Substitutions in a minibinder against a STAS domain protein

The target is a STAS domain-containing protein from Acuticoccus.

Target sequence: MSDLTVELETLDDVVVFICNGRVDSNTAKTLQSTVIGRIQEGADHVVMDLANTNYISSAGLRVILMAGKQIKSAGGRFVLCGMQPSVRDVFEVTGFLRLFEICHSREEAVSAAQ

Starting binder: NRNRRRRRREEEEDEEEEAAEEAKEDGALDAVEAALDAFLEAAASAPGGGDTSTLKSLKRALAPMLEELFLQ

Predicted structure:
């Protein structure tokens, strides 16, 4: 059984979601409740750090689209970072790479989200 | 009395329109998720990196769905 944990850090006005583990059809619910919940509570400058995530399903991609849409509607910034090759390849073939701002490191992403 | 009823009707229509827009957005996300799932499953079943008609069709359907979602 796969697990996912999502850790939260706040750096100034930027909320960082640190995703550890696989994002599959079961764990996408955890990702959605944590990320969308915090955005609905007012987070609008957001980083999602995927450095410790080696797999993402269609359900996980849906959550990322949802988060990006909600933050765009709020006039904020949504930045992804740390993608491993397996996840980056999924973003490339689905056309996701062009939809989002992507940085190599968390530090770069936090600076871009400010 | 007529003006009061007309104003209340307009407020109810605004609330119904907002709920309809939220339901439409959820439906669009559902459709995108289904399209992503079909695309990724087809890609995993086509070893060798071949350019199949199924993969082309699914990719062609996916792109405008993503654009519509993010152009709004």
């Amino acid at each position: 059984m796969s697990d996912l944990t999502v850790e939260l850090e706040t750096l100034d006005d930027v909320v960082v979601f640190i995703c550890n583990g696989r994002v599959d059809s079961n764990t996408a619910k955890t990702l959605q409740s944590t990320v969308i919940g915090r955005i609905q509570e007012g987070a609008d400058h957001v980083v999602m750090d995927l450095a410790n995530t080696n797999y993402i399903s269609s359900a996980g991609l849906r959550v990322i689209l949802m988060a990006g849409k909600q933050i765009k509607s709020a006039g904020g910034r949504f930045v992804l970072c740390g993608m491993q090759p397996s996840v980056r390849d999924v973003f490339e073939v689905t056309g996701f790479l062009r939809l989002f701002e992507i940085c190599h490191s968390r530090e770069e992403a936090v600076s871009a989200a400010q | 009395n007529r003006n009061r009823r007309r104003r209340r009707r307009e407020e109810e229509e605004d609330e119904e329109e907002e709920a309809a827009e939220e339901a439409k957005e959820d439906g669009a996300l559902d459709a995108v998720e289904a399209a992503l799932d079909a695309f990724l499953e087809a890609a995993a079943s086509a070893p060798g990196g071949g350019d199949t008609s199924t993969l082309k069709s699914l990719k062609r359907a996916l792109a405008p769905m993503l654009e519509e979602l993010f152009l709004q």

All structures and binding effects here are computed predictions, plausible estimates rather than measurements.

Q: Trial 1 changes the binder's aspartate 37 to alanine, phenylalanine 39 to tyrosine, leucine 66 to glutamine and leucine 69 to phenylalanine. On the target, Asp37 hydrogen-bonds to Ser58, Phe39 meets Val93 and Thr94, Leu66 covers Leu65, Phe96 and Leu99, and Leu69 touches Leu65. What happens?

A: Computed binding goes down, so the starting design remains the running best. The binder shifts: Ala37 loses the hydrogen bond, Tyr39 keeps its partners, Phe69 reaches further and Gln66 retains only the target's Leu99. A polar amide on a hydrophobic patch may be costly, but no substitution is isolated.

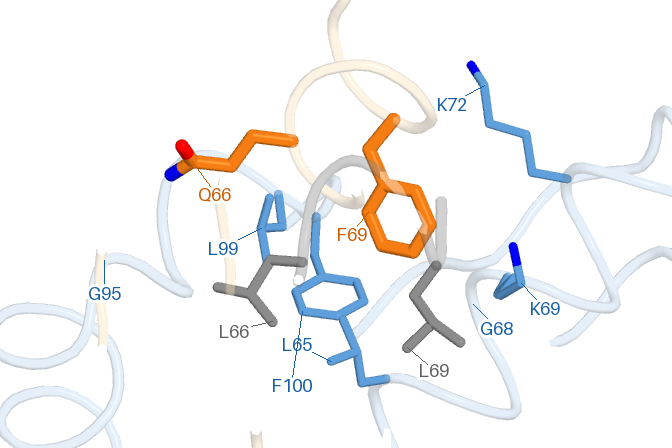
Leucine 69 to phenylalanine and leucine 66 to glutamine near target Leu65, Lys69 and Leu99, with the old binder laid onto the new pose, old side chains gray, new ones orange and target residues blue. These views use one predicted model apiece and draw its polar contacts as dashes; the text goes by what most predictions agree on, which may be fewer bonds.

Q: Trial 2 changes asparagine 3 to phenylalanine, early in the binder's first helix, where it has no lasting target contact. Does binding change?

A: The substitution is predicted to be harmless, but is not kept. Phe3 finds no steady partner either.

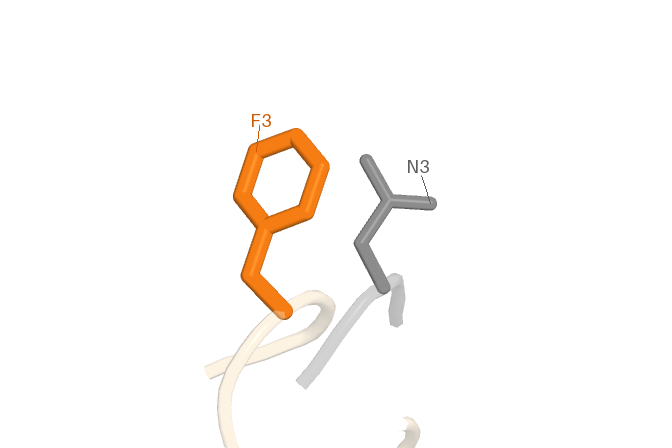
Asparagine 3 to phenylalanine, with no target residue near enough to draw.

Q: Trial 3 changes only aspartate 37 to alanine. How much does the aspartate's hydrogen bond to the target's Ser58 matter?

A: Computed binding holds level, and the running best stands. Ala37 only grazes Ser58, so the bond seems dispensable, perhaps because water serves both partners equally well.

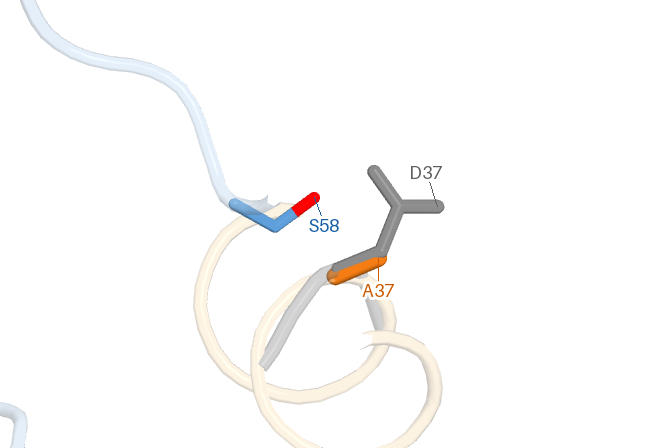
Aspartate 37 to alanine beside target Ser58.

Q: In trial 4, the binder's first helix takes leucine 40 to glutamine. The leucine rests against the target's Val90 and Thr94. What follows?

A: The variant is predicted to bind more weakly and is dropped. Gln40 hydrogen-bonds to the target backbone at Ile56 and Ser58, which apparently does not repay the lost nonpolar packing.

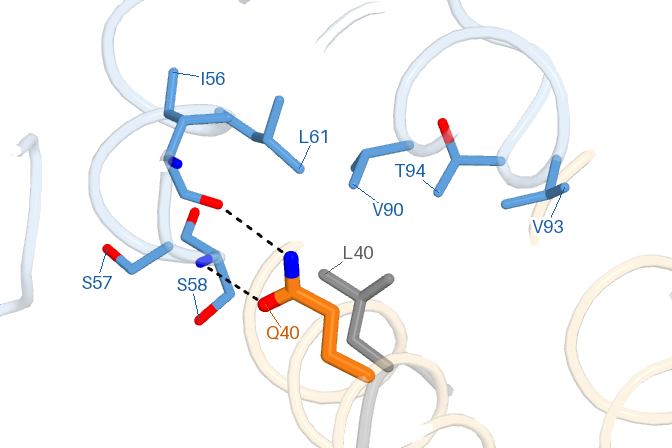
Leucine 40 to glutamine near target Ile56, Ser58, Val90 and Thr94.

Q: Trial 5 makes leucine 69 to phenylalanine alone, in the binder's second helix. The leucine touches the target's Leu65, and its backbone hydrogen-bonds to the target's Lys69. What is the result?

A: This is predicted to be advantageous and becomes the running best. Phe69 keeps both interactions and also lies against the lysine, probably because a broad ring can cover its hydrocarbon stem. The loss in trial 1 therefore likely came from position 39 or 66, or from the combination.

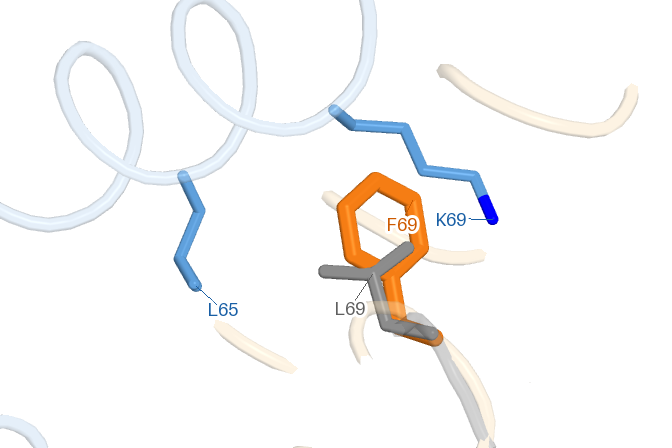
Leucine 69 to phenylalanine beside target Leu65 and Lys69.

Q: Trial 6 combines aspartate 30 to leucine, leucine 36 to alanine, leucine 66 to methionine and glutamate 67 to arginine. Asp30 and Glu67 form salt bridges with the target's Arg62 and Arg98. Leu36 sits among its Ser58, Leu61, Thr94 and Phe96, and Leu66 on its Leu65, Phe96 and Leu99. How does this fare?

A: The set is predicted to be severely damaging and is discarded. No reliable bound arrangement emerges. Lost salt bridges, a positive charge facing Arg98 and a cavity at position 36 could all contribute.

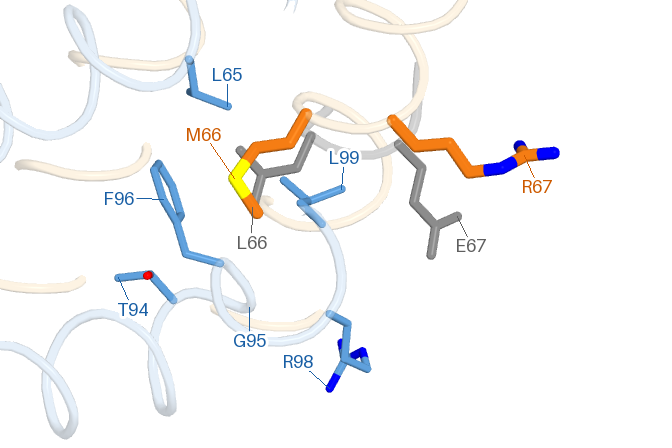
Leucine 66 to methionine and glutamate 67 to arginine near target Phe96, Arg98 and Leu99.

Q: Trial 7 makes leucine 29 to tyrosine, leucine 36 to histidine, leucine 40 to glutamate and phenylalanine 70 to asparagine. Leu29 touches the target's Arg62 and Met66, Leu36 and Leu40 flank its Thr94, and Phe70 spans its Leu65, Gly68, Lys69, Leu99 and Phe100. What is expected?

A: Computed binding falls steeply, and the running best stays. The binder cannot be placed with confidence, plausibly because polar groups now face largely nonpolar surfaces.

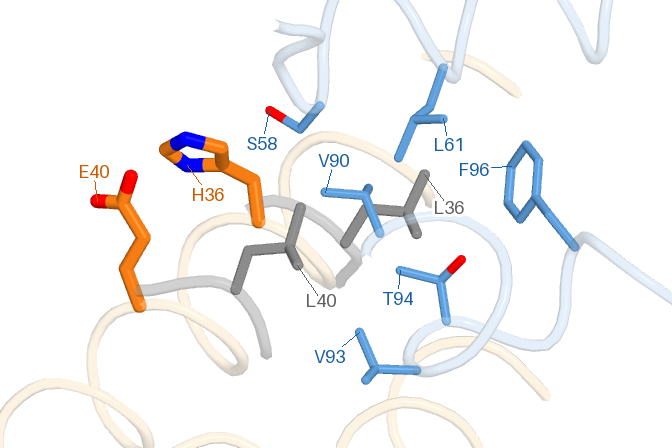
Leucine 36 to histidine and leucine 40 to glutamate, laid onto the earlier pose, near target Leu61, Val90 and Phe96.

Q: Trial 8 changes aspartate 37 to glutamine, again at the hydrogen bond to the target's Ser58. Does a longer, neutral side chain matter?

A: It is predicted to be tolerated, without gain, and is not adopted. Like alanine, Gln37 merely brushes Ser58, again suggesting an undemanding position.

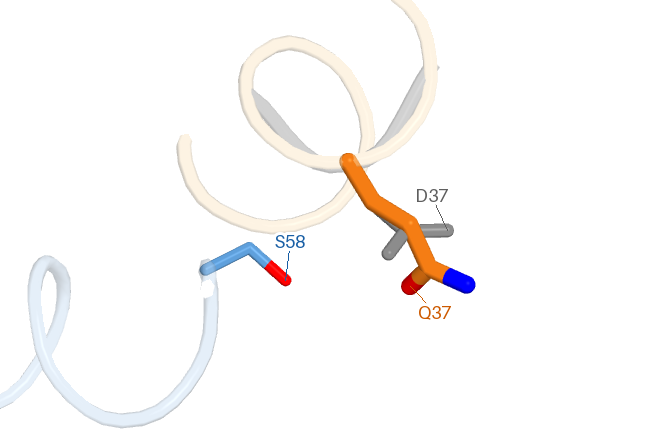
Glutamine in place of aspartate 37, beside target Ser58.

Q: Trial 9 brings leucine 29 to glycine, leucine 36 to isoleucine, phenylalanine 39 to isoleucine and leucine 66 to glycine. In order, the old residues cover the target's Met66, Leu61, Val93 and Leu65, among others. What happens?

A: The variant is predicted to bind far more weakly and is set aside. Its placement is uncertain. Glycine removes packing and tends to loosen helices, while isoleucine's branched shape may fit poorly, but these effects cannot be separated.

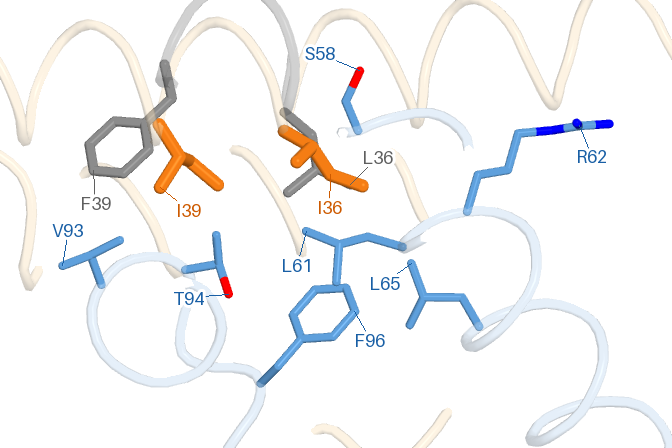
Leucine 36 and phenylalanine 39 to isoleucine near target Leu61, Val93 and Phe96.

Q: Trial 10 makes aspartate 26 to leucine, leucine 36 to methionine, aspartate 37 to serine and phenylalanine 70 to leucine. Asp26 skims the target's Arg62 and Met66, Leu36 contacts its Leu61 and Phe96, Asp37 bonds to its Ser58, and Phe70 lies over its Leu99 and Phe100. What is the net effect?

A: Computed binding is about unchanged, so nothing is carried forward. Met36 touches the target's Leu61, Leu65 and Phe96, and Leu70 still reaches Leu99 and Phe100. Leu26 and Ser37 make only faint contact. Keeping positions 36 and 70 hydrophobic may be enough, although gains and losses could cancel.

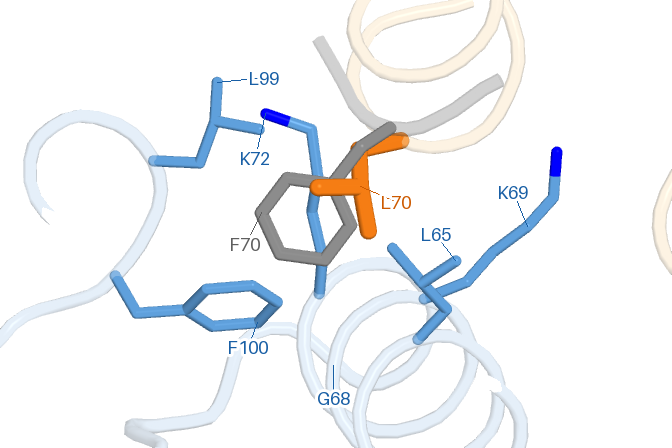
Phenylalanine 70 to leucine near target Leu65, Leu99 and Phe100.

Q: Trial 11 tries glutamate 25 to arginine, aspartate 26 to asparagine, leucine 62 to phenylalanine and phenylalanine 70 to methionine. Glu25 and Asp26 graze the target's Lys69 and Arg62, Leu62 rests on its Thr94, and Phe70 covers the patch around its Leu99. How does binding respond?

A: The set is predicted to be very harmful and is rejected. Met70 preserves the old contacts and Asn26 still grazes Arg62, but Arg25 has no steady partner, Phe62 hardly reaches Thr94, and the binder's Leu71 leaves Leu99. These modest changes do not explain so large a loss, though less negative charge near a basic surface may contribute.

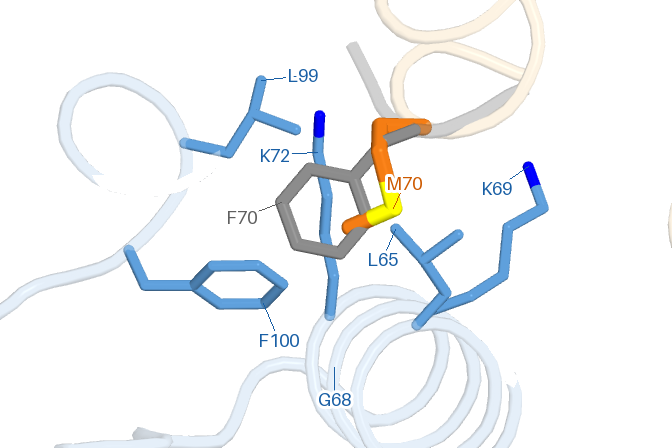
Phenylalanine 70 to methionine near target Leu65, Lys72 and Leu99.

Q: Trial 12 repeats asparagine 3 to phenylalanine, now in the binder carrying Phe69. Asn3 still has no stable target contact. What results?

A: Computed binding again stays level, and Asn3 remains. The ring presumably lies too far from the interface to matter.

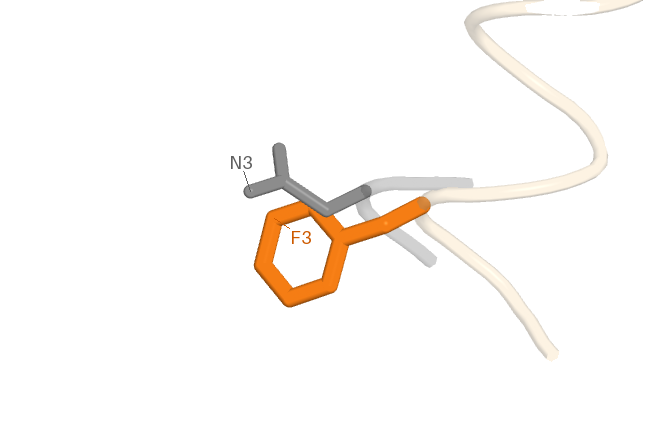
Asparagine 3 to phenylalanine, with no target residue within drawing range.

Q: Trial 13 combines aspartate 30 to asparagine, phenylalanine 39 to histidine, leucine 40 to glutamine and phenylalanine 70 to tyrosine. The old residues meet the target's Arg62, Val93, Val90 and Phe100, respectively, among others. What follows?

A: Computed binding goes down sharply, leaving the running best in place. No dependable complex is predicted. Gln40 was already unfavorable alone, and a lost salt bridge and further polar groups may compound that.

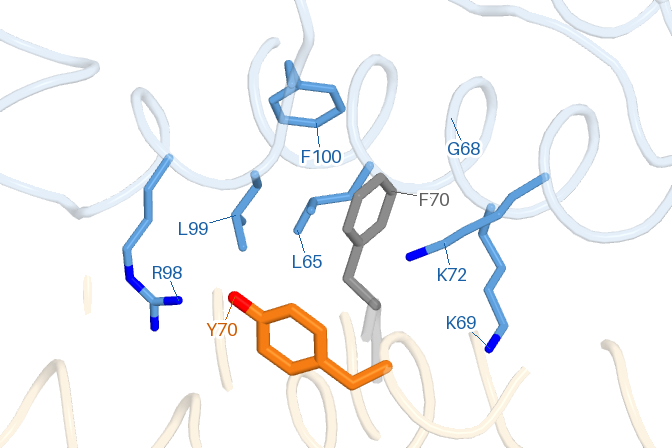
Phenylalanine 70 to tyrosine, laid onto the earlier pose, near target Leu65, Leu99 and Phe100.

Q: Trial 14 makes leucine 36 to aspartate, leucine 62 to phenylalanine, leucine 66 to alanine and leucine 71 to arginine. Leu36 and Leu62 touch the target's Thr94, Leu36 and Leu66 its Phe96, and Leu66 and Leu71 its Leu99. How does this fare?

A: It is predicted to be highly damaging and is not kept. The binding position is unresolved. Burying a charge beside the target's Leu61 and Phe96 is one likely cost, and shrinking the binder's Leu66 another.

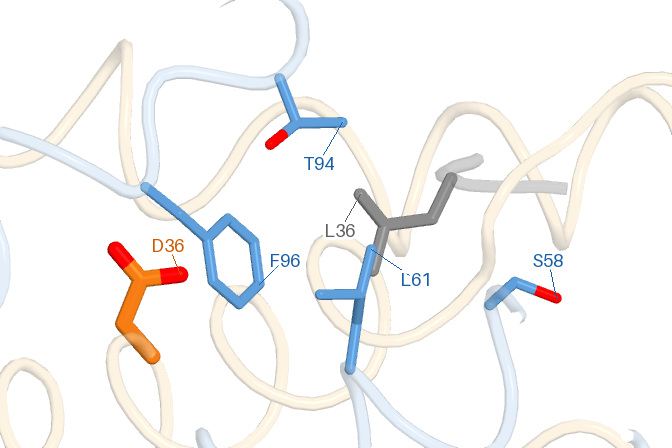
Leucine 36 to aspartate, laid onto the earlier pose, near target Leu61, Thr94 and Phe96.

Q: Trial 15 makes aspartate 26 to glutamine, alanine 43 to leucine, alanine 63 to methionine and leucine 71 to phenylalanine. Asp26 skims the target's Arg62 and Met66, neither alanine has a steady contact, and Leu71 touches its Leu99. What happens?

A: The variant is predicted to bind more tightly, and all four substitutions enter the running best. Gln26 hydrogen-bonds to the target's Arg62, Leu43 reaches its Val93, Met63 meets its Thr94 and Gly95, and Phe71 lies against its Lys72 and Leu99. The binder's Phe70 loses a backbone hydrogen bond to Lys72. Widening the interface around an intact center probably helps, though no single substitution can be credited.

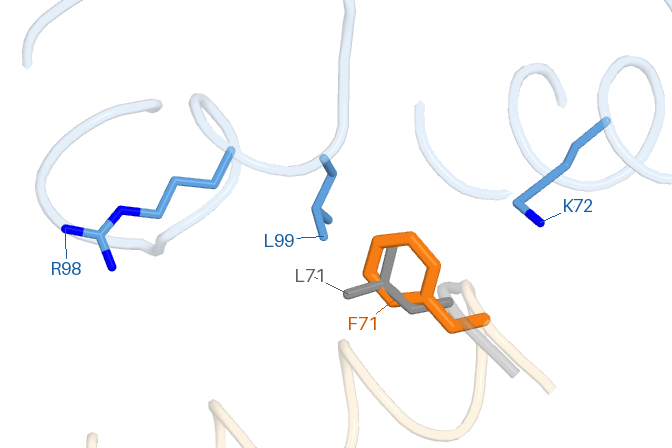
Leucine 71 to phenylalanine near target Lys72, Arg98 and Leu99.

Q: Trial 16 tries leucine 29 to phenylalanine, leucine 40 to isoleucine, lysine 59 to leucine and phenylalanine 69 to tyrosine. On the target, Leu29 touches Arg62 and Met66, Leu40 meets Val90 and Thr94, Lys59 hydrogen-bonds to the Val93 backbone, and Phe69 covers Leu65 and Lys69. What is the result?

A: Computed binding drops heavily, and the running best stands. Without a trustworthy placement the cause is unclear. Leu59 cannot make the lysine's hydrogen bond, and the other side chains may be poorly shaped for their sites.

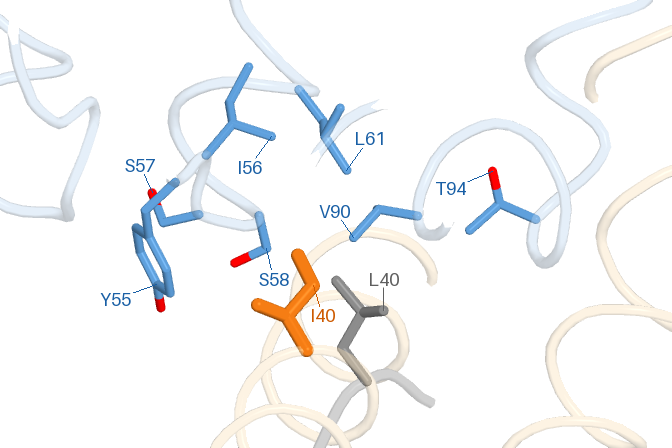
Leucine 40 to isoleucine near target Ile56, Val90 and Thr94.

The best design overall comes from trial 15. It carries Gln26, Leu43, Met63, Phe69 and Phe71, has a confidently modelled interface, and is predicted to bind far more tightly than the start.

Final binder: NRNRRRRRREEEEDEEEEAAEEAKEQGALDAVEAALDAFLEALASAPGGGDTSTLKSLKRALMPMLEEFFFQ

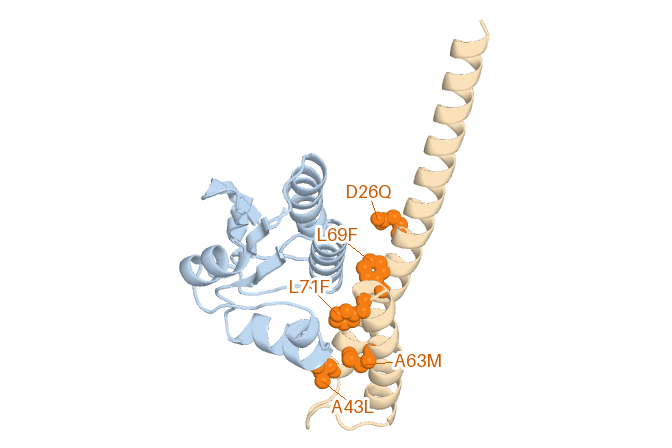
The final complex, with the target pale blue, the binder pale orange and side chains that differ from the start as orange spheres.

The predictions favor a broad hydrophobic face built from both binder helices. Leu36, Phe39, Leu40 and Leu66 cover the target's Leu61, Leu65, Val90, Val93, Thr94 and Phe96, while Leu29 meets its Met66 and Phe70 its Leu99 and Phe100. Single substitutions support phenylalanine over leucine at binder position 69 and leucine over glutamine at 40. Methionine at 36 and leucine at 70 appear acceptable in combination.

Around that face, larger nonpolar side chains at 43, 63 and 71 are favored together with Gln26. The binder's Asp30 and Glu33 pair with the target's Arg62, and Lys59 bonds to its Val93 backbone, though none is tested alone. Binder positions 3 and 37 appear to matter little. The predictions argue against polar, charged or very small residues in the hydrophobic center and, less certainly, against removing acidic residues that form salt bridges with the target's arginines.